The binder covers a stretch of surface on a Pseudomonas quorum-sensing transcriptional activator: one face of a long helix, where leucines and other nonpolar side chains run between charged ones, plus the neighboring strands and loops.

Target: MSYHLRYALPITAPRMFSKNNYDLRWNENYQIHNFVESDPTLQHGFKSNEPMLWSEDTFKDHTLLYGEMKKFNLNYGWLQSSWYNSAAKGVVTLSRSTEAITLKELDAKEAKMSKLVRLTHACLSEIITLSPPYNPLEKLSTREVEVLKWVADGKTGEVNGKVLGVTERTVTHHTVNIMQKLNATNKTAAAVKAALLGII

The starting design, an 87-residue minibinder: MESKFKFFIKLIKSFGNKKFNKELKKRLIKFIEKHLDEFDPDELLVLFSLIVDVFGERSGSSKEAKEVGRELLEILFTKIAFKLIFQ

A model of the two together, with the target as the first chain:
Amino acid sequence: MSYHLRYALPITAPRMFSKNNYDLRWNENYQIHNFVESDPTLQHGFKSNEPMLWSEDTFKDHTLLYGEMKKFNLNYGWLQSSWYNSAAKGVVTLSRSTEAITLKELDAKEAKMSKLVRLTHACLSEIITLSPPYNPLEKLSTREVEVLKWVADGKTGEVNGKVLGVTERTVTHHTVNIMQKLNATNKTAAAVKAALLGII
Amino acid sequence: MESKFKFFIKLIKSFGNKKFNKELKKRLIKFIEKHLDEFDPDELLVLFSLIVDVFGERSGSSKEAKEVGRELLEILFTKIAFKLIFQ
């Protein structure tokens, strides 16, 4: 079984976090061949949260990867992703070698498997998002959220103040607090980060 | 009936505000792990959710309690996944 988290911040260098109970030689080969970029199960999971079964046919264009999967007893499996927000997408895979997962098994177990996916992603993604520098340690106030939404729409501090019924100086104070709370060096970075995290 | 499961729920909740040392941590983890095979996947998923609430990163618990929580969640994840795929 495995978990893969793609965290989209910073945008120029997305972070991949992976955890599994597989053989160390599998993990070494996976890294050396950079399979994380070509693995069709991860490509599906990062684009859709619909569950998927895999088999040999899933990997028809990825024969080196599937060859390694068979070598390490990962012949059959099921995956589903869970998305906390646009910044944090996690894929959980459950795999076995002995037999394909049947439709009867899915009818009996898939709801429980999906609940495990959601709980696992909620837990593990928090470890990443609560760690500096990606941890928004302080919540934005309602007013700070409003100010940042207008910043994200490209409005000046003067226009922001006019819309919200406050002075431009008050907007500036909110903007400084927002940047500190989001650990952002400027308003643009704050707005992008907030949008990806679902804060705005 | 489900008195053993209800006992586990109460036990885990009682540790939410406790301070942990190395010995208490080892004993709690070992005790819980010893009994996980007695529970079905639905019960284990309830325990998983409870441990997230009591010991998780967003809980009000101590750093040491959060470490206990992470270890328990790894054990629970493995057990639940095994029961779902191999049983």

The binder meets this surface with its third and fourth helices and the loop between them. All structures and outcomes here are computed, and none has been confirmed by experiment. Each design changes the reference, meaning the best binder so far.

Q: In the binder's fourth helix, R70 rests against target I127. What does R70V do?

A: The design ranks worse. Valine hardly reaches I127, and binder R58 loses a hydrogen bond to target Y84. Although valine is nonpolar, it is probably too short to replace arginine's long stem.

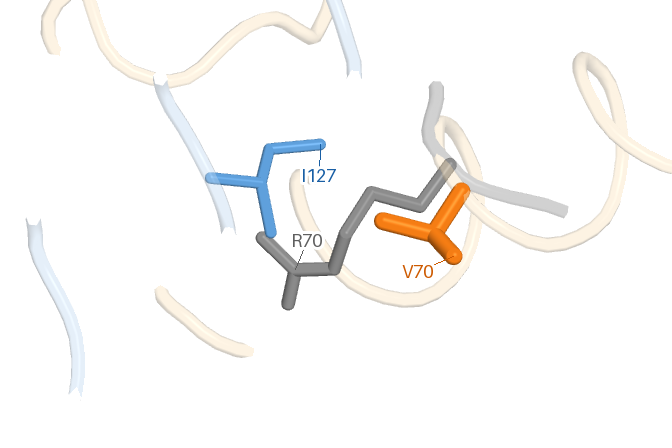
R70V beside target I127, with the old side chain gray, the new one orange and the target blue. The close-ups each come from a single predicted structure, whose polar contacts are dashed; the discussion ignores those that don't recur across predictions.

Q: Binder F48, in the third helix, touches target L119. Loop residue R58 bonds to target Y84 and E126, and F86, near the binder's end, lies on target R96. How do F48M, R58K and F86V fare together?

A: Computed binding goes up, and this becomes the reference. M48 reaches both L116 and L119 on the target, K58 keeps the E126 salt bridge without the Y84 bond, and V86 touches target L94. Flexible methionine may fit the leucines better, but the three changes cannot be separated.

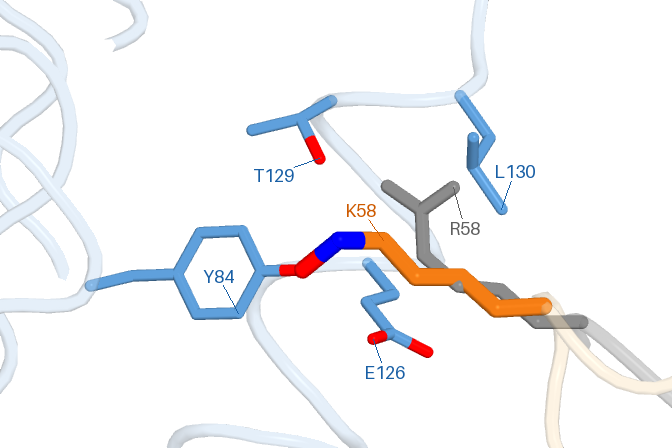
R58K with target Y84, E126, T129 and L130.

Q: Binder T78, in the fourth helix, sits against target M1. What happens with T78D?

A: Computed binding goes down. Aspartate leaves M1 and hydrogen-bonds to target N21. That bond may not repay the loss of a nonpolar contact and the cost of partly burying a charge.

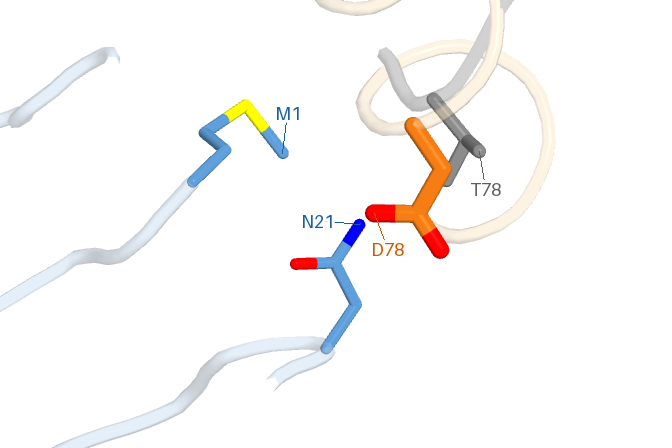
T78D with target M1 and N21.

Q: The binder's loop residue E57 touches target E126 and I127, while in the fourth helix L73 meets target C123 and E74 pairs with target K19. What about E57A, L73K and E74A?

A: This design ranks far worse. A57 only grazes E126, A74 has no stable partner, and K73 puts a charge beside C123. Lost packing, the missing salt bridge and the new charge could all contribute.

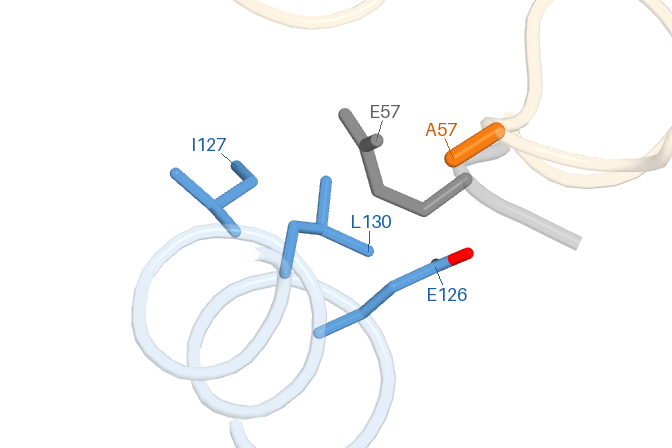
E57A with target E126, I127 and L130.

Q: Binder K58 pairs with target E126, R70 leans on target I127, and V86 touches target L94. Where do K58R, R70L and V86F lead?

A: To a worse rank. R58 keeps the salt bridge, L70 still meets I127, and F86 returns to target R96, while binder D42 and L45 lose packing against target K112. Two of these changes undo earlier ones, so leucine cannot be judged alone.

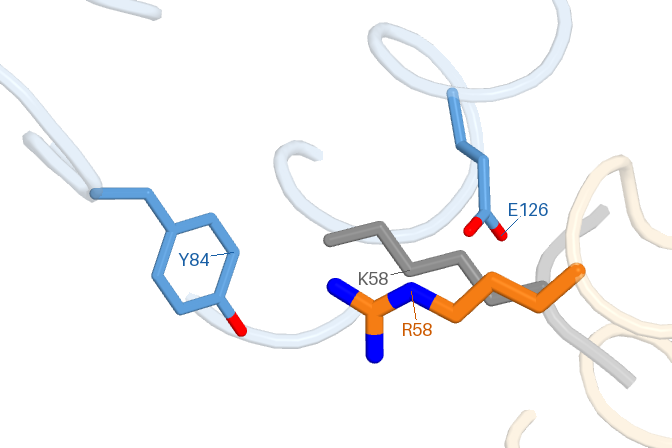
K58R with target Y84 and E126.

Q: Along the fourth helix, binder R70 contacts target I127 and I80 contacts target L116. What comes of R70N with I80V?

A: Computed binding falls. Both new residues keep their partners, while binder F77 shifts away from target V92 toward C123 and L124. Shorter side chains may fit less snugly, though the contacts offer no clear explanation.

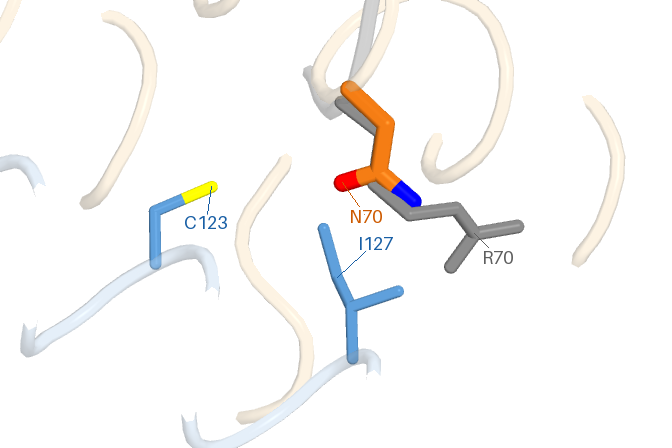
R70N with target C123 and I127.

Q: Binder L45, in the third helix, nestles among target K112, K115 and L116. Binder K58 and E74 form salt bridges with target E126 and K19. How do L45E, K58Y and E74Q rank?

A: Far worse, and the binder cannot be placed reliably, so its new contacts are unknown. Removing the charges behind two salt bridges while adding one beside L116 is a plausible cause.

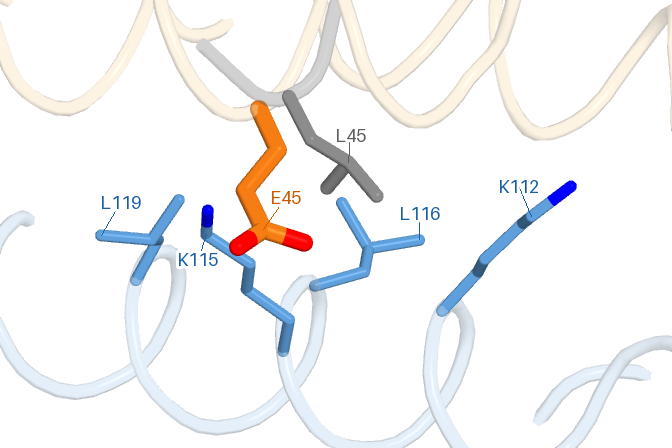
L45E laid onto the reference pose, with target K112, K115, L116 and L119.

Q: Binder K58 both packs against target E126 and pairs with its charge. What does K58A do alone?

A: Computed binding goes down. Alanine makes no lasting contact with the target, which suggests that a long, positive side chain is useful at this edge.

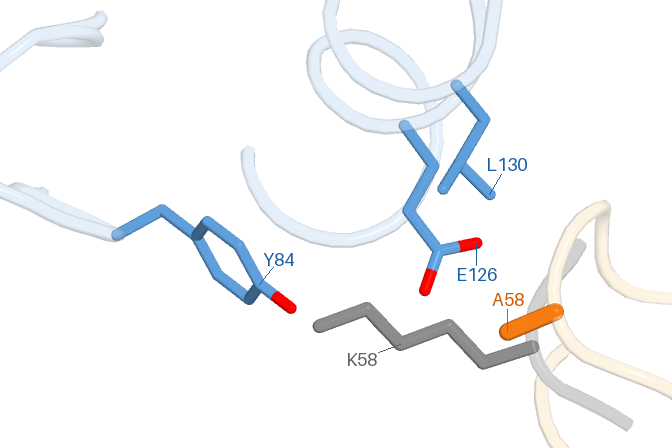
K58A with target Y84, E126 and L130.

Q: Binder R70 touches target I127, and F77, in the middle of the fourth helix, sits among target M1, V92, L116 and T120. What follows from R70W and F77H?

A: A large drop in computed binding. W70 adds target L124, but H77 keeps only M1 and L116, and binder K58 loses its salt bridge. Histidine may be too polar for this pocket, or tryptophan's bulk may disturb the fit.

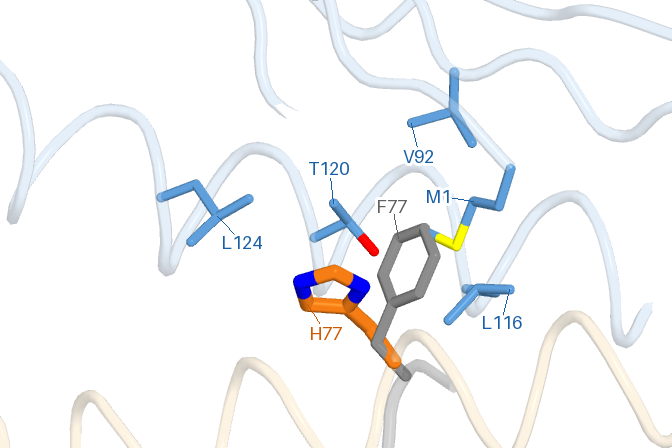
F77H with target M1, V92, L116, T120 and L124.

Q: Binder M48 covers target L116 and L119, K58 pairs with target E126, and I85, late in the fourth helix, lies among target L94, I101 and M113. What about M48W, K58I and I85E?

A: The design ranks far worse, with no dependable binding arrangement. Crowding at 48, a lost charge pair at 58 and an acid in a greasy pocket at 85 are all possible reasons.

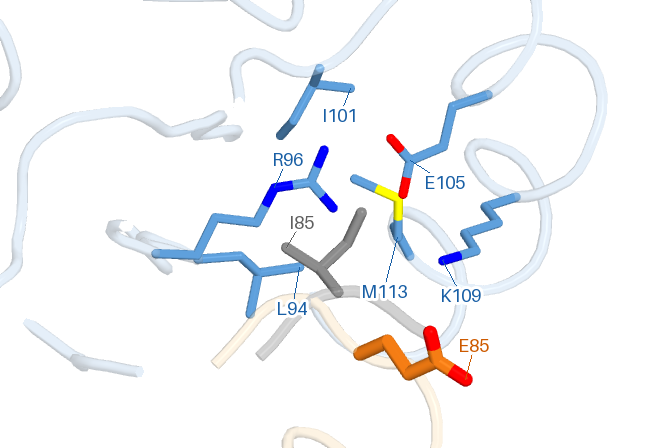
I85E with target L94, R96, I101, E105, K109 and M113.

Q: Binder L84 lies against target K112 and M113 and makes a backbone hydrogen bond to target K109. Next door, I85 touches target L94, I101 and M113. How do L84Y and I85Q fare?

A: Computed binding goes down sharply. The binder shifts, with Y84 moving to target L116 and Q85 hydrogen-bonding to target N21. A bulky ring and a polar amide seem to anchor this end less well than the two aliphatic side chains.

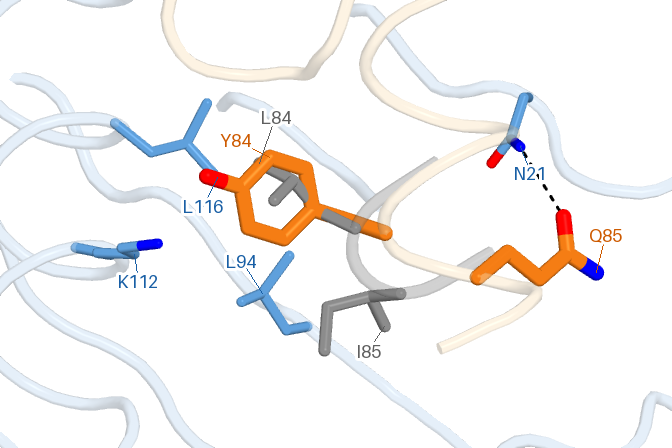
L84Y and I85Q, with the old binder laid onto the new pose, near target N21, L94, K112 and L116.

Q: Binder L73 rests on target C123, and L84 meets target K109, K112 and M113. What happens when L73M accompanies L84Y?

A: It ranks far worse, and the binder's position becomes uncertain. Both designs with tyrosine at 84 fall steeply, hinting that the ring does not fit, although it is never tested alone.

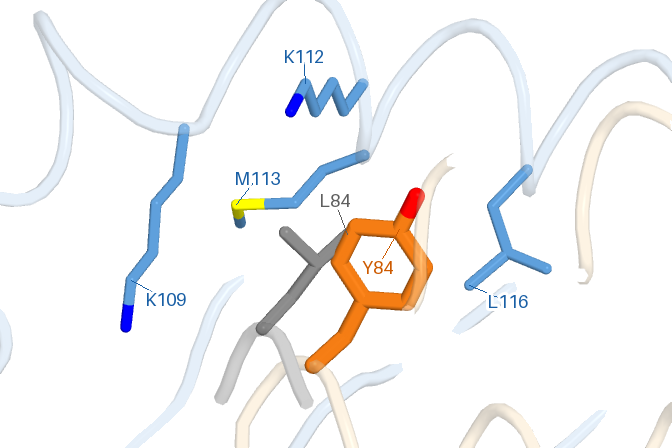
L84Y with target K109, K112, M113 and L116.

Q: Binder T78 touches target M1, and I85 contacts target L94, I101 and M113. What do T78Y and I85M do?

A: Computed binding goes up, and both changes enter the reference. Y78 keeps M1, extends over target N20 and N21, and hydrogen-bonds to the N20 backbone. M85 spans target L94, S95, R96 and I101, with a backbone hydrogen bond to R96. Both probably help by covering more surface without adding charge, but their shares are unknown.

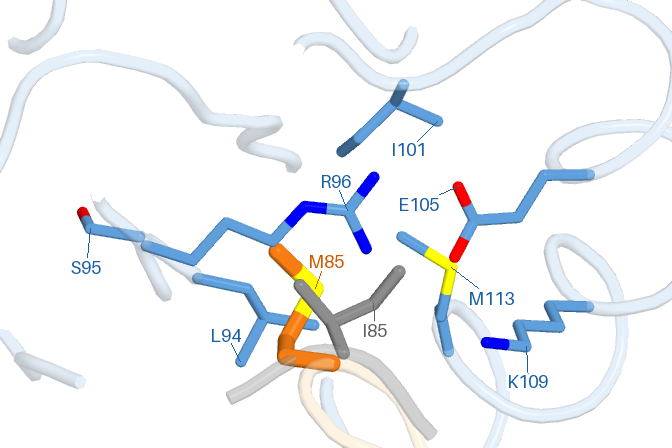
I85M with target L94, S95, R96, I101, E105, K109 and M113.

Q: In the third helix, binder V52 only brushes target C123. What is the effect of V52I?

A: The design ranks better and becomes the reference. Isoleucine presses against target L119 and C123, and binder Y78 gains a hydrogen bond to the backbone of target N21. The extra carbon likely fills a small gap.

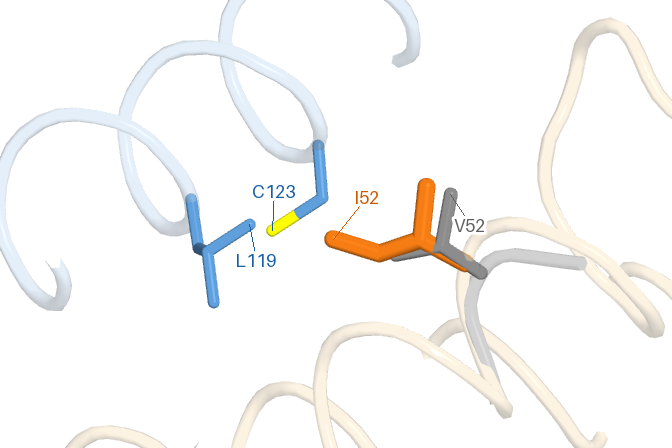
V52I with target L119 and C123.

Q: Binder E71, in the fourth helix, has no consistent target contact. What does E71K do?

A: Computed binding is essentially unchanged, and the reference stays. Lysine finds no partner either, which probably explains why reversing the charge matters so little.

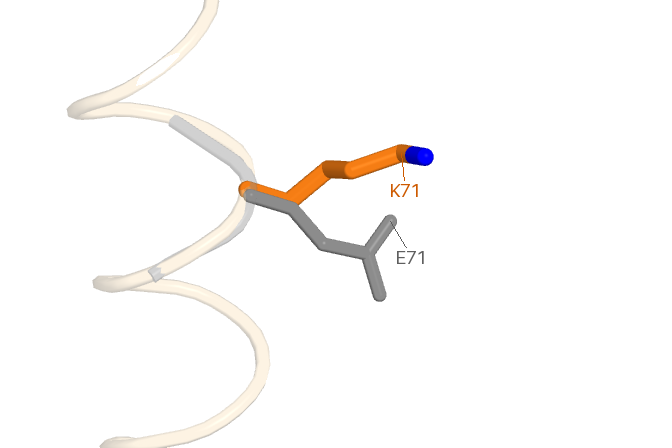
E71K, with no target residue close enough to draw.

The best design carries F48M, V52I, R58K, T78Y, I85M and F86V. It ranks far better than the start, and its interface is predicted with confidence.

Final sequence: MESKFKFFIKLIKSFGNKKFNKELKKRLIKFIEKHLDEFDPDELLVLMSLIIDVFGEKSGSSKEAKEVGRELLEILFYKIAFKLMVQ

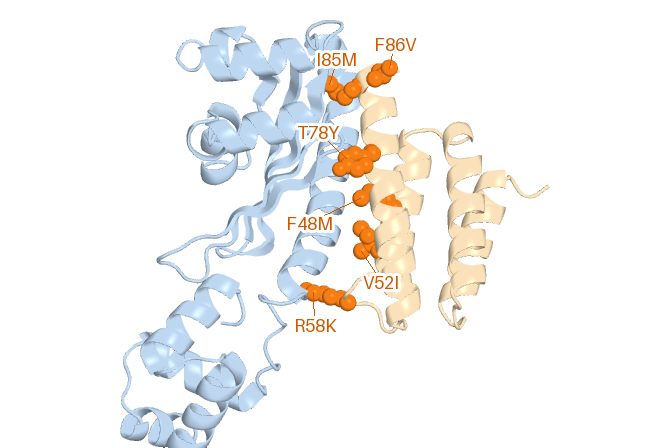
The final complex, with the target pale blue, the binder pale orange and the changed side chains as orange spheres.

Against this target, the predictions favor close nonpolar packing along the helix from K112 to I127, supplied by binder L45, M48, I52, L73, F77, I80 and L84. Near the target's strands, they favor the pairing of tyrosine at binder position 78, reaching the N20 and N21 backbone, with methionine at 85, lying over L94 to R96.

Around that core, the favored design keeps salt bridges from binder D42, K58 and E74 to target K112, E126 and K19, and the long side chains of binder E57 and R70 against target I127. Single changes argue against alanine at 58, valine at 70 and aspartate at 78. With less certainty, since these changes come in combination, the predictions also advise against charged or polar side chains at 45, 73, 77 and 85, and against a bulky ring at 84.